# Tuning a minibinder against a Bifidobacterium single-stranded DNA-binding protein

Target, a single-stranded DNA-binding protein from Bifidobacterium (possibly one domain of it): MTDSIQRLILIEGRLARAPEIDDATGTARLTIGVRTADGIETIICTARGASHLDNLARHHAQRRTPIMVRGHVGDGDEIHVETIALDLSHDPDEATP

Starting binder, 63 residues: PPELEITLIGIEYDDYSRVVYEHEIGDRYMRVIRTPRKKSIEYDVTVRDGDEWVTKTLTVPLR

Predicted complex (target, then binder):
Amino acid sequence: MTDSIQRLILIEGRLARAPEIDDATGTARLTIGVRTADGIETIICTARGASHLDNLARHHAQRRTPIMVRGHVGDGDEIHVETIALDLSHDPDEATP
Amino acid sequence: PPELEITLIGIEYDDYSRVVYEHEIGDRYMRVIRTPRKKSIEYDVTVRDGDEWVTKTLTVPLR
């Protein structure tokens, strides 16, 4: 029974819409479109804290922005965000080894 | 030592781009490098919370 970093839940996808910011509570709701066996589905993530909001704003997170989220499942299937990593560099793979 | 488990949701099998997702603020860090290969997609995952570091390479076979 350990509570350290031993299990990571990572979500790779694209924002289905711009983050929904509530400045009064310091929260952002992220609707992430993800590929599944049944097509494109959405996962709702909630990020709390000014650092998350600043990160999203500085990187101009908007509809279709690629995003990687680390989180954990809260009550009722909601994902609570621990870390948001946005695409900081994107090199099309031109070499086929 | 406890084994690291990664649950990765939303893999884009049709995207052949190499992507670096990175976040570094304060004592939190995360970098995930998505590297498409001939028969797989490799994810190099690095996460830090304070003094605890986790690294692992996840290999996902293509469909």

The site lay mostly on the target's strands, where hydrophobic Leu8, Leu10, Met68 and Ala85 sat among charged Arg7, Glu12, Arg35, Arg70 and Asp87, with Asn55 on a nearby helix. The binder's first strand paired, backbone to backbone, with the target from Gln6 to Glu12. Its second strand ran alongside target Ala85 to Ser89, and its later strands added side-chain contacts.

All structures here were modeled, so every binding effect is a prediction rather than a measurement. Each variant was built on, and compared with, the best design so far, called the baseline.

## 1. E3K and T7N

This variant was predicted to lower affinity sharply, with no reliable pose. Binder Glu3 had only grazed target Gln6, while Thr7 had paired with target Leu8 and Leu10. Asparagine favors strands less than threonine does, which may have weakened that pairing.

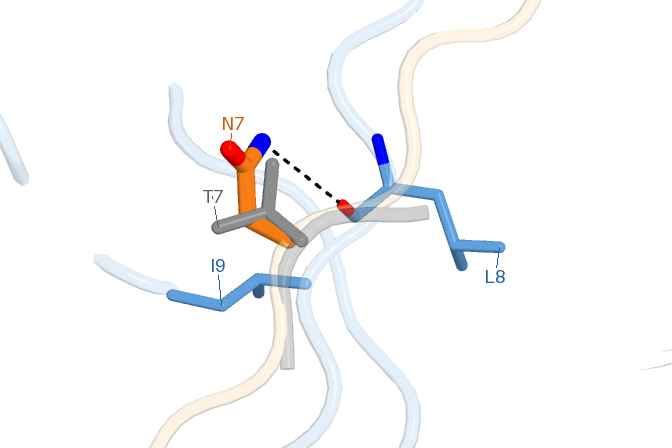
T7N beside target Leu8 and Ile9, with the old side chain gray, the new one orange and target residues blue. Dashes in these pictures mark polar contacts in a single prediction; some don't hold up in repeat predictions, and the text doesn't count them.

## 2. E12D and V32I

Under these changes, predicted binding was better, and both entered the baseline. The shorter binder Asp12 kept the salt bridge to target Arg35 and also packed against it. Binder Ile32, a carbon larger than valine, kept target Met68 and reached Leu10. Either closer fit could explain the gain.

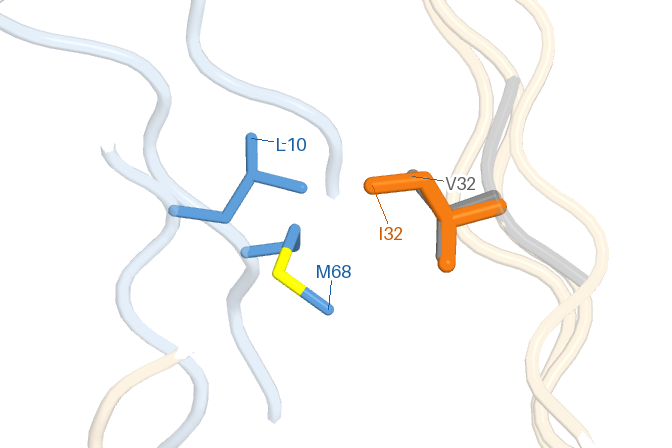
V32I with target Leu10 and Met68.

## 3. I9E and E52R

All told, this variant was expected to bind far more weakly, and it found no convincing pose. Binder Ile9 had paired with target Leu10 and Glu12 and leaned on Ile11, a greasy neighbor that would suit glutamate poorly. Binder Glu52 had merely brushed target Asp3, making I9E the likelier culprit.

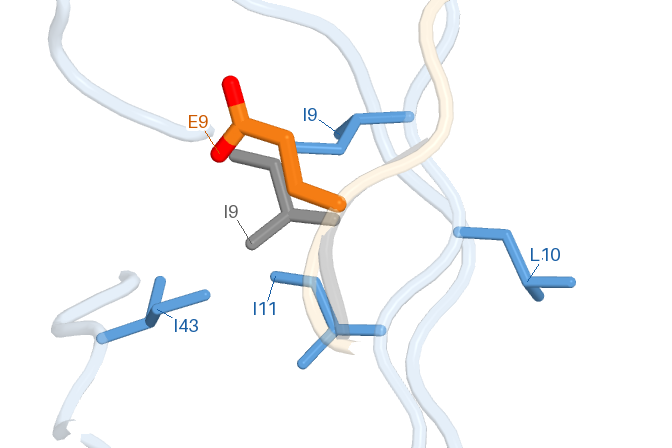
I9E among target Ile9, Leu10, Ile11 and Ile43.

## 4. E5D, G10Q, I11L and E52D

The computed verdict was much worse binding, without a dependable pose. Binder Glu5 had paired with target Gln6 and Leu8 and formed a salt bridge with Arg7. Aspartate keeps the charge but is shorter and a poorer strand former. The other positions had hardly touched the target, though losing flexible Gly10 could have strained the binder's loop.

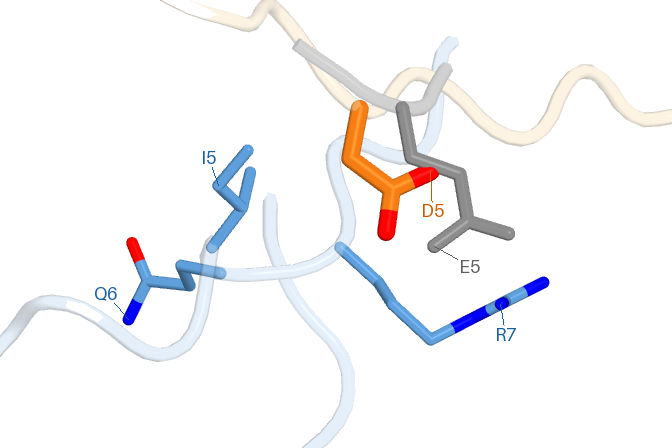
E5D near target Ile5, Gln6 and Arg7.

## 5. E5R, R18H, Y21M and M30S

The models marked this variant as strongly affinity-lowering and could not place it reliably. E5R put a positive charge where the binder had faced target Arg7. Y21M removed a hydrogen bond to target Glu12 and a ring lying across Pro66, Ile67, Met68 and Ala85. M30S shrank another well-packed side chain. Any of these could have hurt, whereas binder Arg18 had been peripheral.

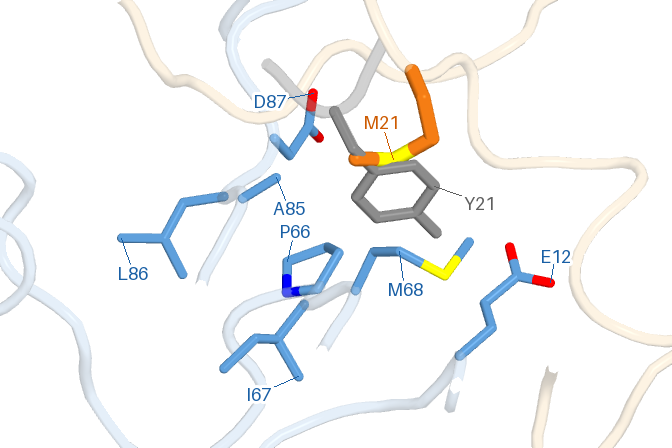
Y21M laid onto the baseline pose, near target Glu12, Pro66, Met68 and Ala85.

## 6. E5M, I9E, R18I and E22N

With these changes, modeled binding was far worse and the pose uncertain. Methionine could not replace binder Glu5's salt bridge to target Arg7, and I9E again put a charge where the binder had met target Ile11. Binder Arg18 and Glu22 had little contact to lose, so suspicion fell on the first strand.

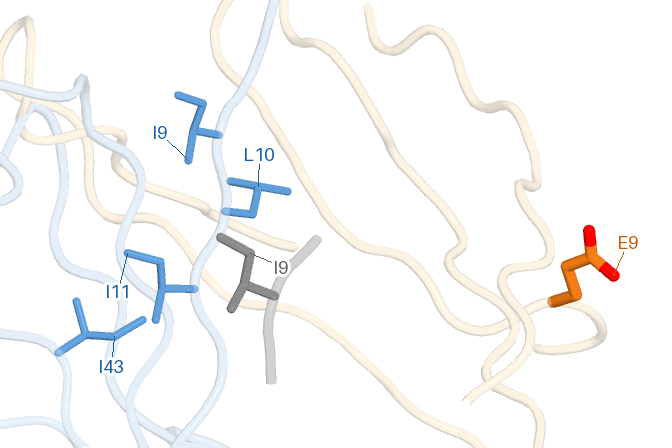
I9E laid onto the baseline pose, with target Ile9, Leu10, Ile11 and Ile43.

## 7. P2N, D12N, Y21A and I32T

Overall, this variant was predicted to bind much more weakly, with no settled pose. Binder Pro2 had lacked a steady contact, but D12N neutralized the partner of target Arg35, Y21A removed the broadly packed ring, and I32T put a polar group where the binder had met target Leu10 and Met68. These costs could not be separated.

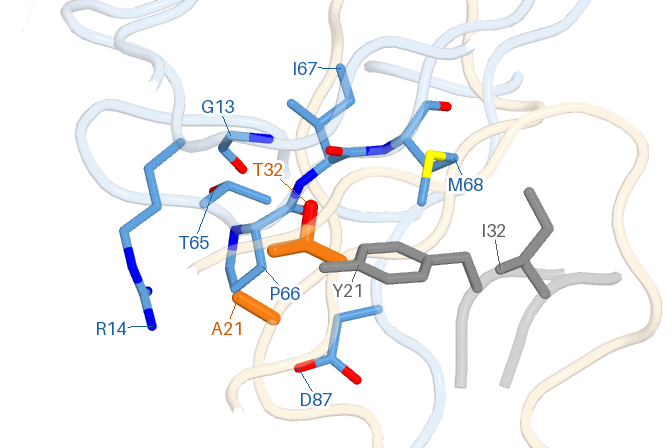
Y21A and I32T laid onto the baseline pose, near target Pro66, Ile67, Met68 and Asp87.

## 8. H23F and D49E

Predicted binding worsened greatly, and the pose shifted. Binder Phe23 gained packing on target Met68 and Ile84 but left polar Asn55, which histidine had touched. Binder Glu49, despite keeping the charge, lost aspartate's salt bridge to target Arg70. Binder Asp12 also let go of target Arg35, so the disturbance extended beyond the changed positions.

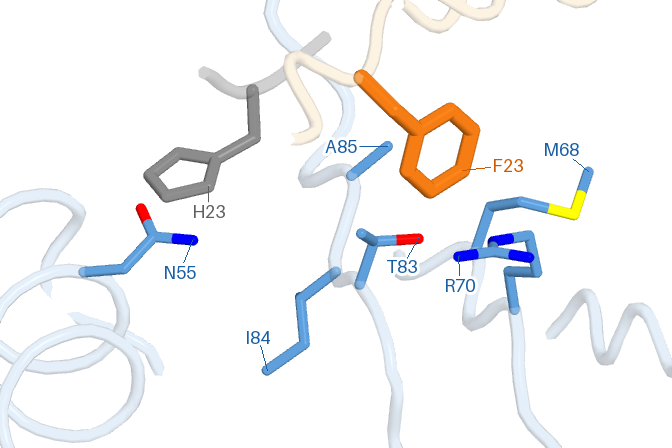
H23F with target Asn55, Met68, Thr83, Ile84 and Ala85.

## 9. Y21M and E52R

This pair was computed to lower affinity steeply, leaving no trustworthy pose. Because binder Glu52 had scarcely reached target Asp3, the more plausible cause was losing Tyr21, with its flat packing surface and hydrogen bond to target Glu12. Neither change was tested alone, however.

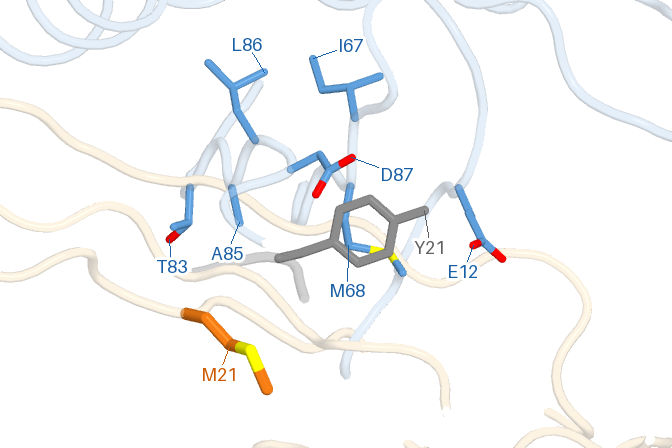
Y21M laid onto the baseline pose, near target Glu12, Ile67, Met68 and Ala85.

## 10. L4I, E5K, R18K and R28I

Under this set, binding was predicted to be far worse, and no clear pose emerged. E5K turned the binder's attraction to target Arg7 into a likely repulsion, while L4I reshaped a side chain resting on target Gln6 and Leu8. Both binder arginines had been marginal contacts.

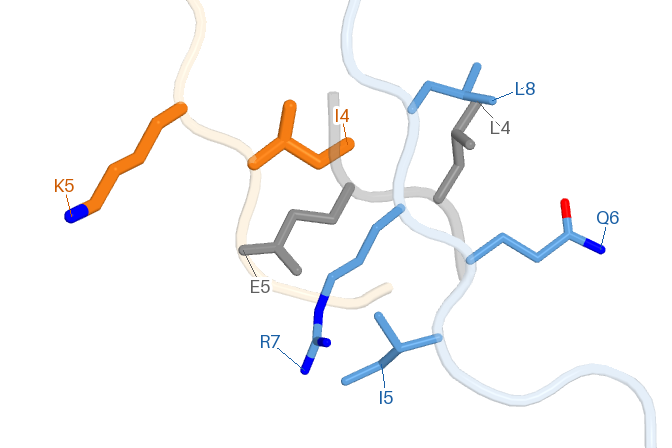
E5K and L4I laid onto the baseline pose, with target Ile5, Gln6, Arg7 and Leu8.

## 11. P2V and D49K

Taken together, these changes were expected to weaken binding greatly, and the binder could not be placed with confidence. Its Pro2 had held no steady contact, but Asp49 had formed a salt bridge with target Arg70. Lysine there would plausibly repel that arginine.

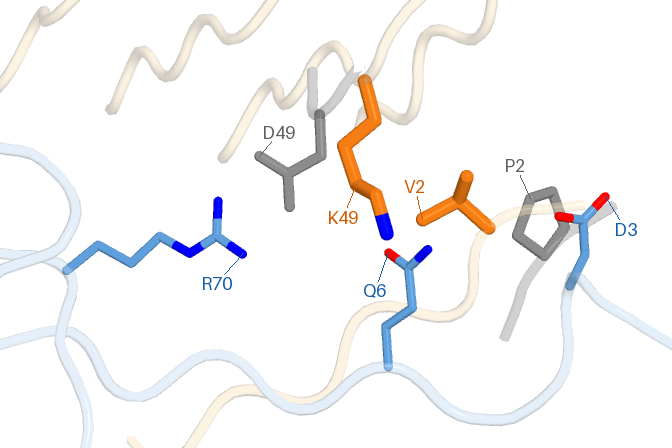
D49K and P2V laid onto the baseline pose, with target Asp3, Gln6 and Arg70.

## 12. V19R and E22K

The predicted verdict was improved binding, and both changes joined the baseline. Binder Val19 had simply packed on target Asp87. Arg19 added a salt bridge to it and packing on Pro66, despite approaching positively charged Arg14.

Binder Glu22 had made only glancing contacts. Lys22 paired its backbone with target Leu86, packed on Leu88 and hydrogen-bonded to the backbone of Thr96. Binder Val20 and Tyr21 gained contacts too, suggesting a better-seated second strand.

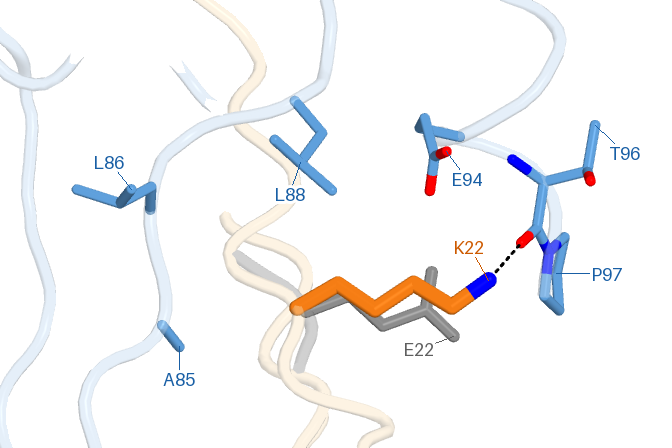
E22K with target Leu86, Leu88, Glu94 and Thr96.

## 13. D12E and V20E

This variant was modeled as affinity-lowering. Binder Glu12 formed a salt bridge with target Arg14 in place of Arg35. Binder Glu20 kept valine's backbone hydrogen bonds but lost its packing on target Ser89 and Ala95. New salt bridges appeared elsewhere, but apparently did not offset the lost packing and the broken link from binder Arg19 to target Asp87.

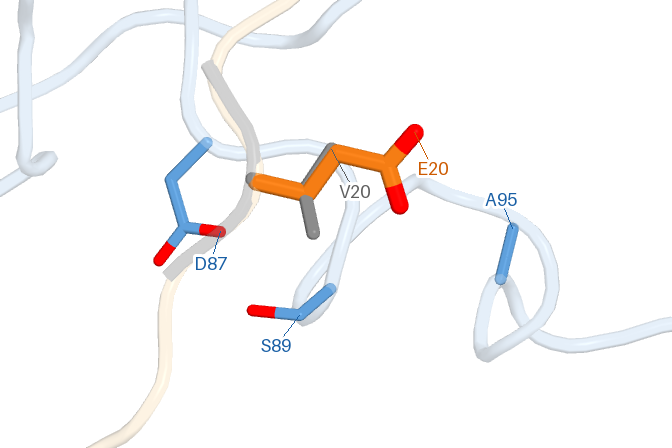
V20E near target Asp87, Ser89 and Ala95.

## 14. E3Y, L4F, V47L and D49M

With these changes, computed binding was better, and all were carried forward. Where glutamate had barely made contact, binder Tyr3 packed on target Asp3 and paired with Ser4 and Gln6, extending the shared sheet. Binder Phe4 kept target Gln6 and Leu8, though not Ile5.

The longer binder Leu47 packed on target Leu8, which valine had only grazed. Binder Met49 gave up the salt bridge to target Arg70 but packed on both Arg70 and Leu8. Longer pairing and fuller cover of that leucine were plausible benefits, though no change was isolated.

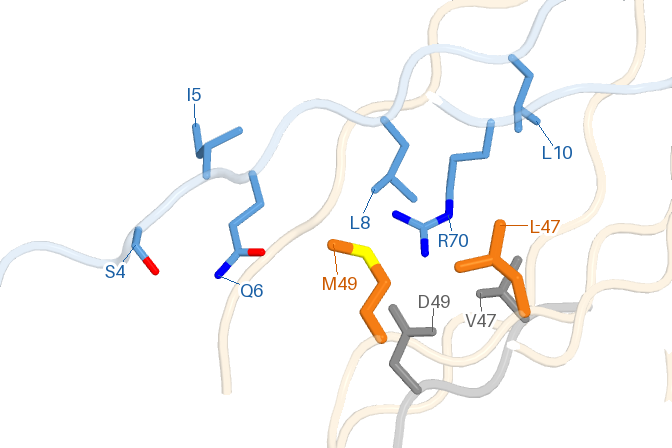
D49M and V47L near target Ile5, Leu8, Leu10 and Arg70.

## 15. E5N, L8F, R18A and L47K

On balance, this variant was predicted to bind far more weakly. Binder Asn5 lost glutamate's backbone pairing and its salt bridge to target Arg7. Binder Phe8 kept target Leu10 but lost Met68, and Lys47 left target Leu8 to sit against like-charged Arg70. Position 18 stayed peripheral. The first strand and its supporting packing seemed to loosen together.

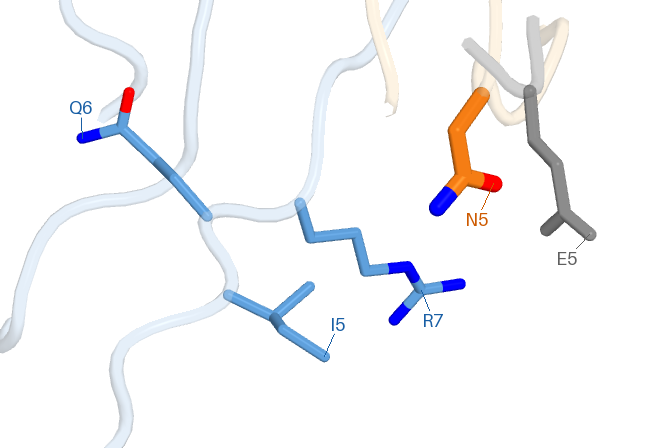
E5N near target Ile5, Gln6 and Arg7.

## 16. D12Q, Y21M, R28Y and M30H

In the models, binding worsened severely and no reliable pose remained. D12Q and R28Y removed the charges that had paired with target Arg35 and Glu82. Y21M and M30H replaced side chains packed on target Met68 and Ala85. With so much disturbed, no single cause stood out.

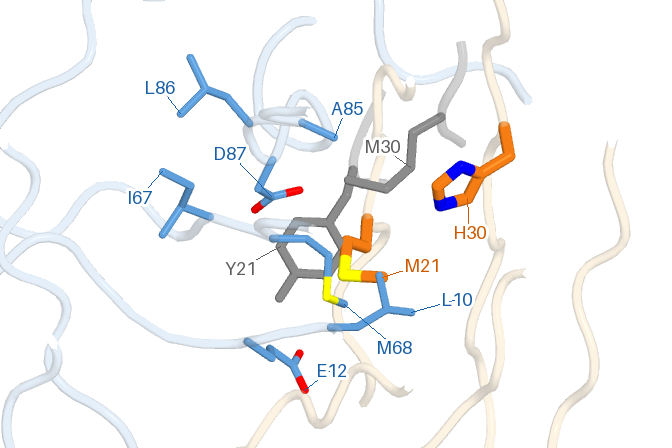
Y21M and M30H laid onto the baseline pose, near target Leu10, Glu12, Met68 and Ala85.

## 17. I6Y and H23I

This variant was predicted to reduce affinity greatly. Binder Tyr6 kept target Leu8 but lost isoleucine's contact with Leu10. Binder Ile23 still packed on target Asn55 and Ala85 and added Ile84, but could not make histidine's hydrogen bond to Asn55. Binder Lys22 also lost its hydrogen bonds to target Glu94 and Thr96, so both strands may have suffered.

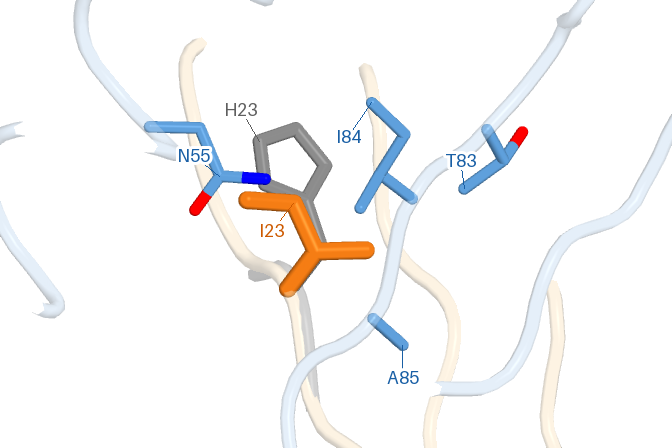
H23I with target Asn55, Thr83, Ile84 and Ala85.

## 18. L8F and K22L

Under this pair, expected binding was far worse. Binder Phe8 kept target Leu10 and Met68 and added Glu12, so its own contacts did not explain the drop. Binder Leu22 still packed on target Leu88 but lost lysine's pairing with Leu86 and its hydrogen bonds to Glu94 and Thr96. The binder's salt bridges to target Arg35 and Asp87 also broke, suggesting a poorer overall fit.

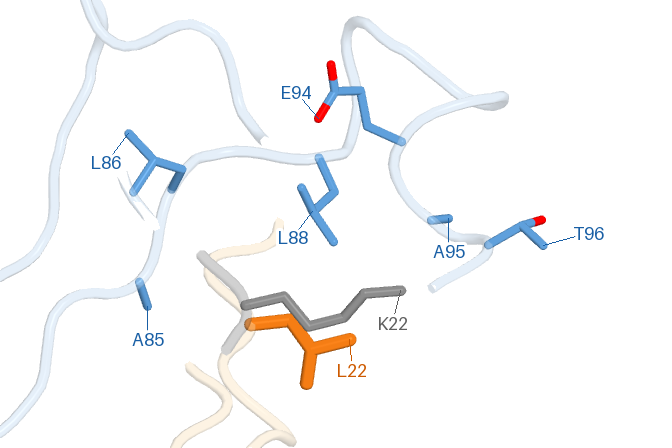
K22L near target Leu86, Leu88, Glu94 and Thr96.

## 19. Y21F and M30F

All told, this variant was modeled as binding much more weakly. Binder Phe21 kept most of tyrosine's packing but, lacking the hydroxyl, lost target Glu12. Binder Phe30 gained target Leu10 while losing Met68, Val69 and Ala85, perhaps because a rigid ring could not adapt as methionine had. New salt bridges from the binder's loop evidently did not compensate.

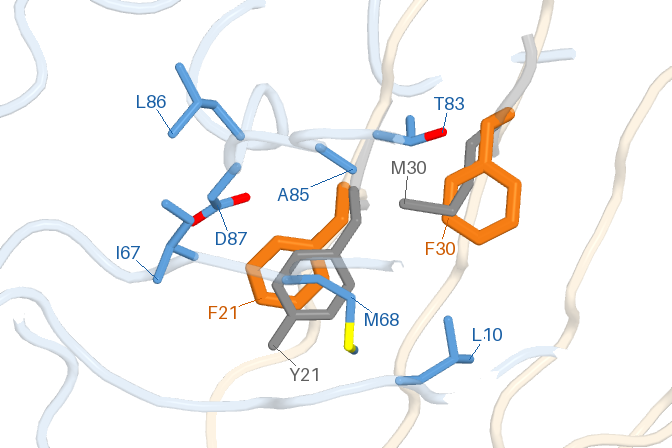
Y21F and M30F near target Leu10, Ile67, Met68 and Ala85.

## The best design

Variant 14 was the best overall, with a confidently modeled interface and far better predicted binding than the start. It carried E3Y, L4F, E12D, V19R, E22K, V32I, V47L and D49M.

Final sequence: PPYFEITLIGIDYDDYSRRVYKHEIGDRYMRIIRTPRKKSIEYDVTLRMGDEWVTKTLTVPLR

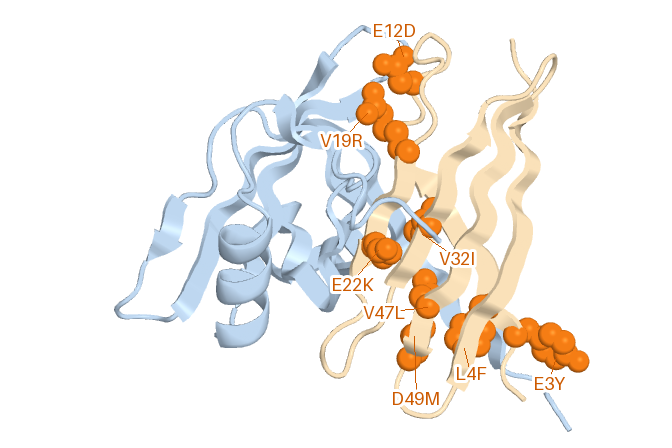
The whole final complex, with the target pale blue, the binder pale orange and side chains that differ from the start as orange spheres.

## What this target wants

The predictions favored backbone pairing along both target edges, Ser4 to Glu12 and Leu86 to Leu88, with hydrophobic side chains filling the space between. Binder Phe4, Leu47 and Met49 covered target Leu8, while binder Ile6, Leu8, Met30 and Ile32 packed around target Leu10 and Met68. Ile9 and Val20 suited the binder's paired strands.

They also favored specific polar partners: binder Glu5 for target Arg7, Asp12 for Arg35, Arg19 for Asp87, Lys22 for the backbone of Glu94 and Thr96, and His23 for Asn55. Binder Tyr21 supplied both broad packing and a hydrogen bond to target Glu12. Every variant that replaced binder Glu5, Tyr21 or His23 was predicted to bind far worse, although always alongside other changes.

The models argued against positive charge facing target Arg7 or Arg70, glutamate at binder positions 9 and 20, and aromatic rings at binder positions 6, 8 and 30. Because changes always came in groups, these preferences remain inferences.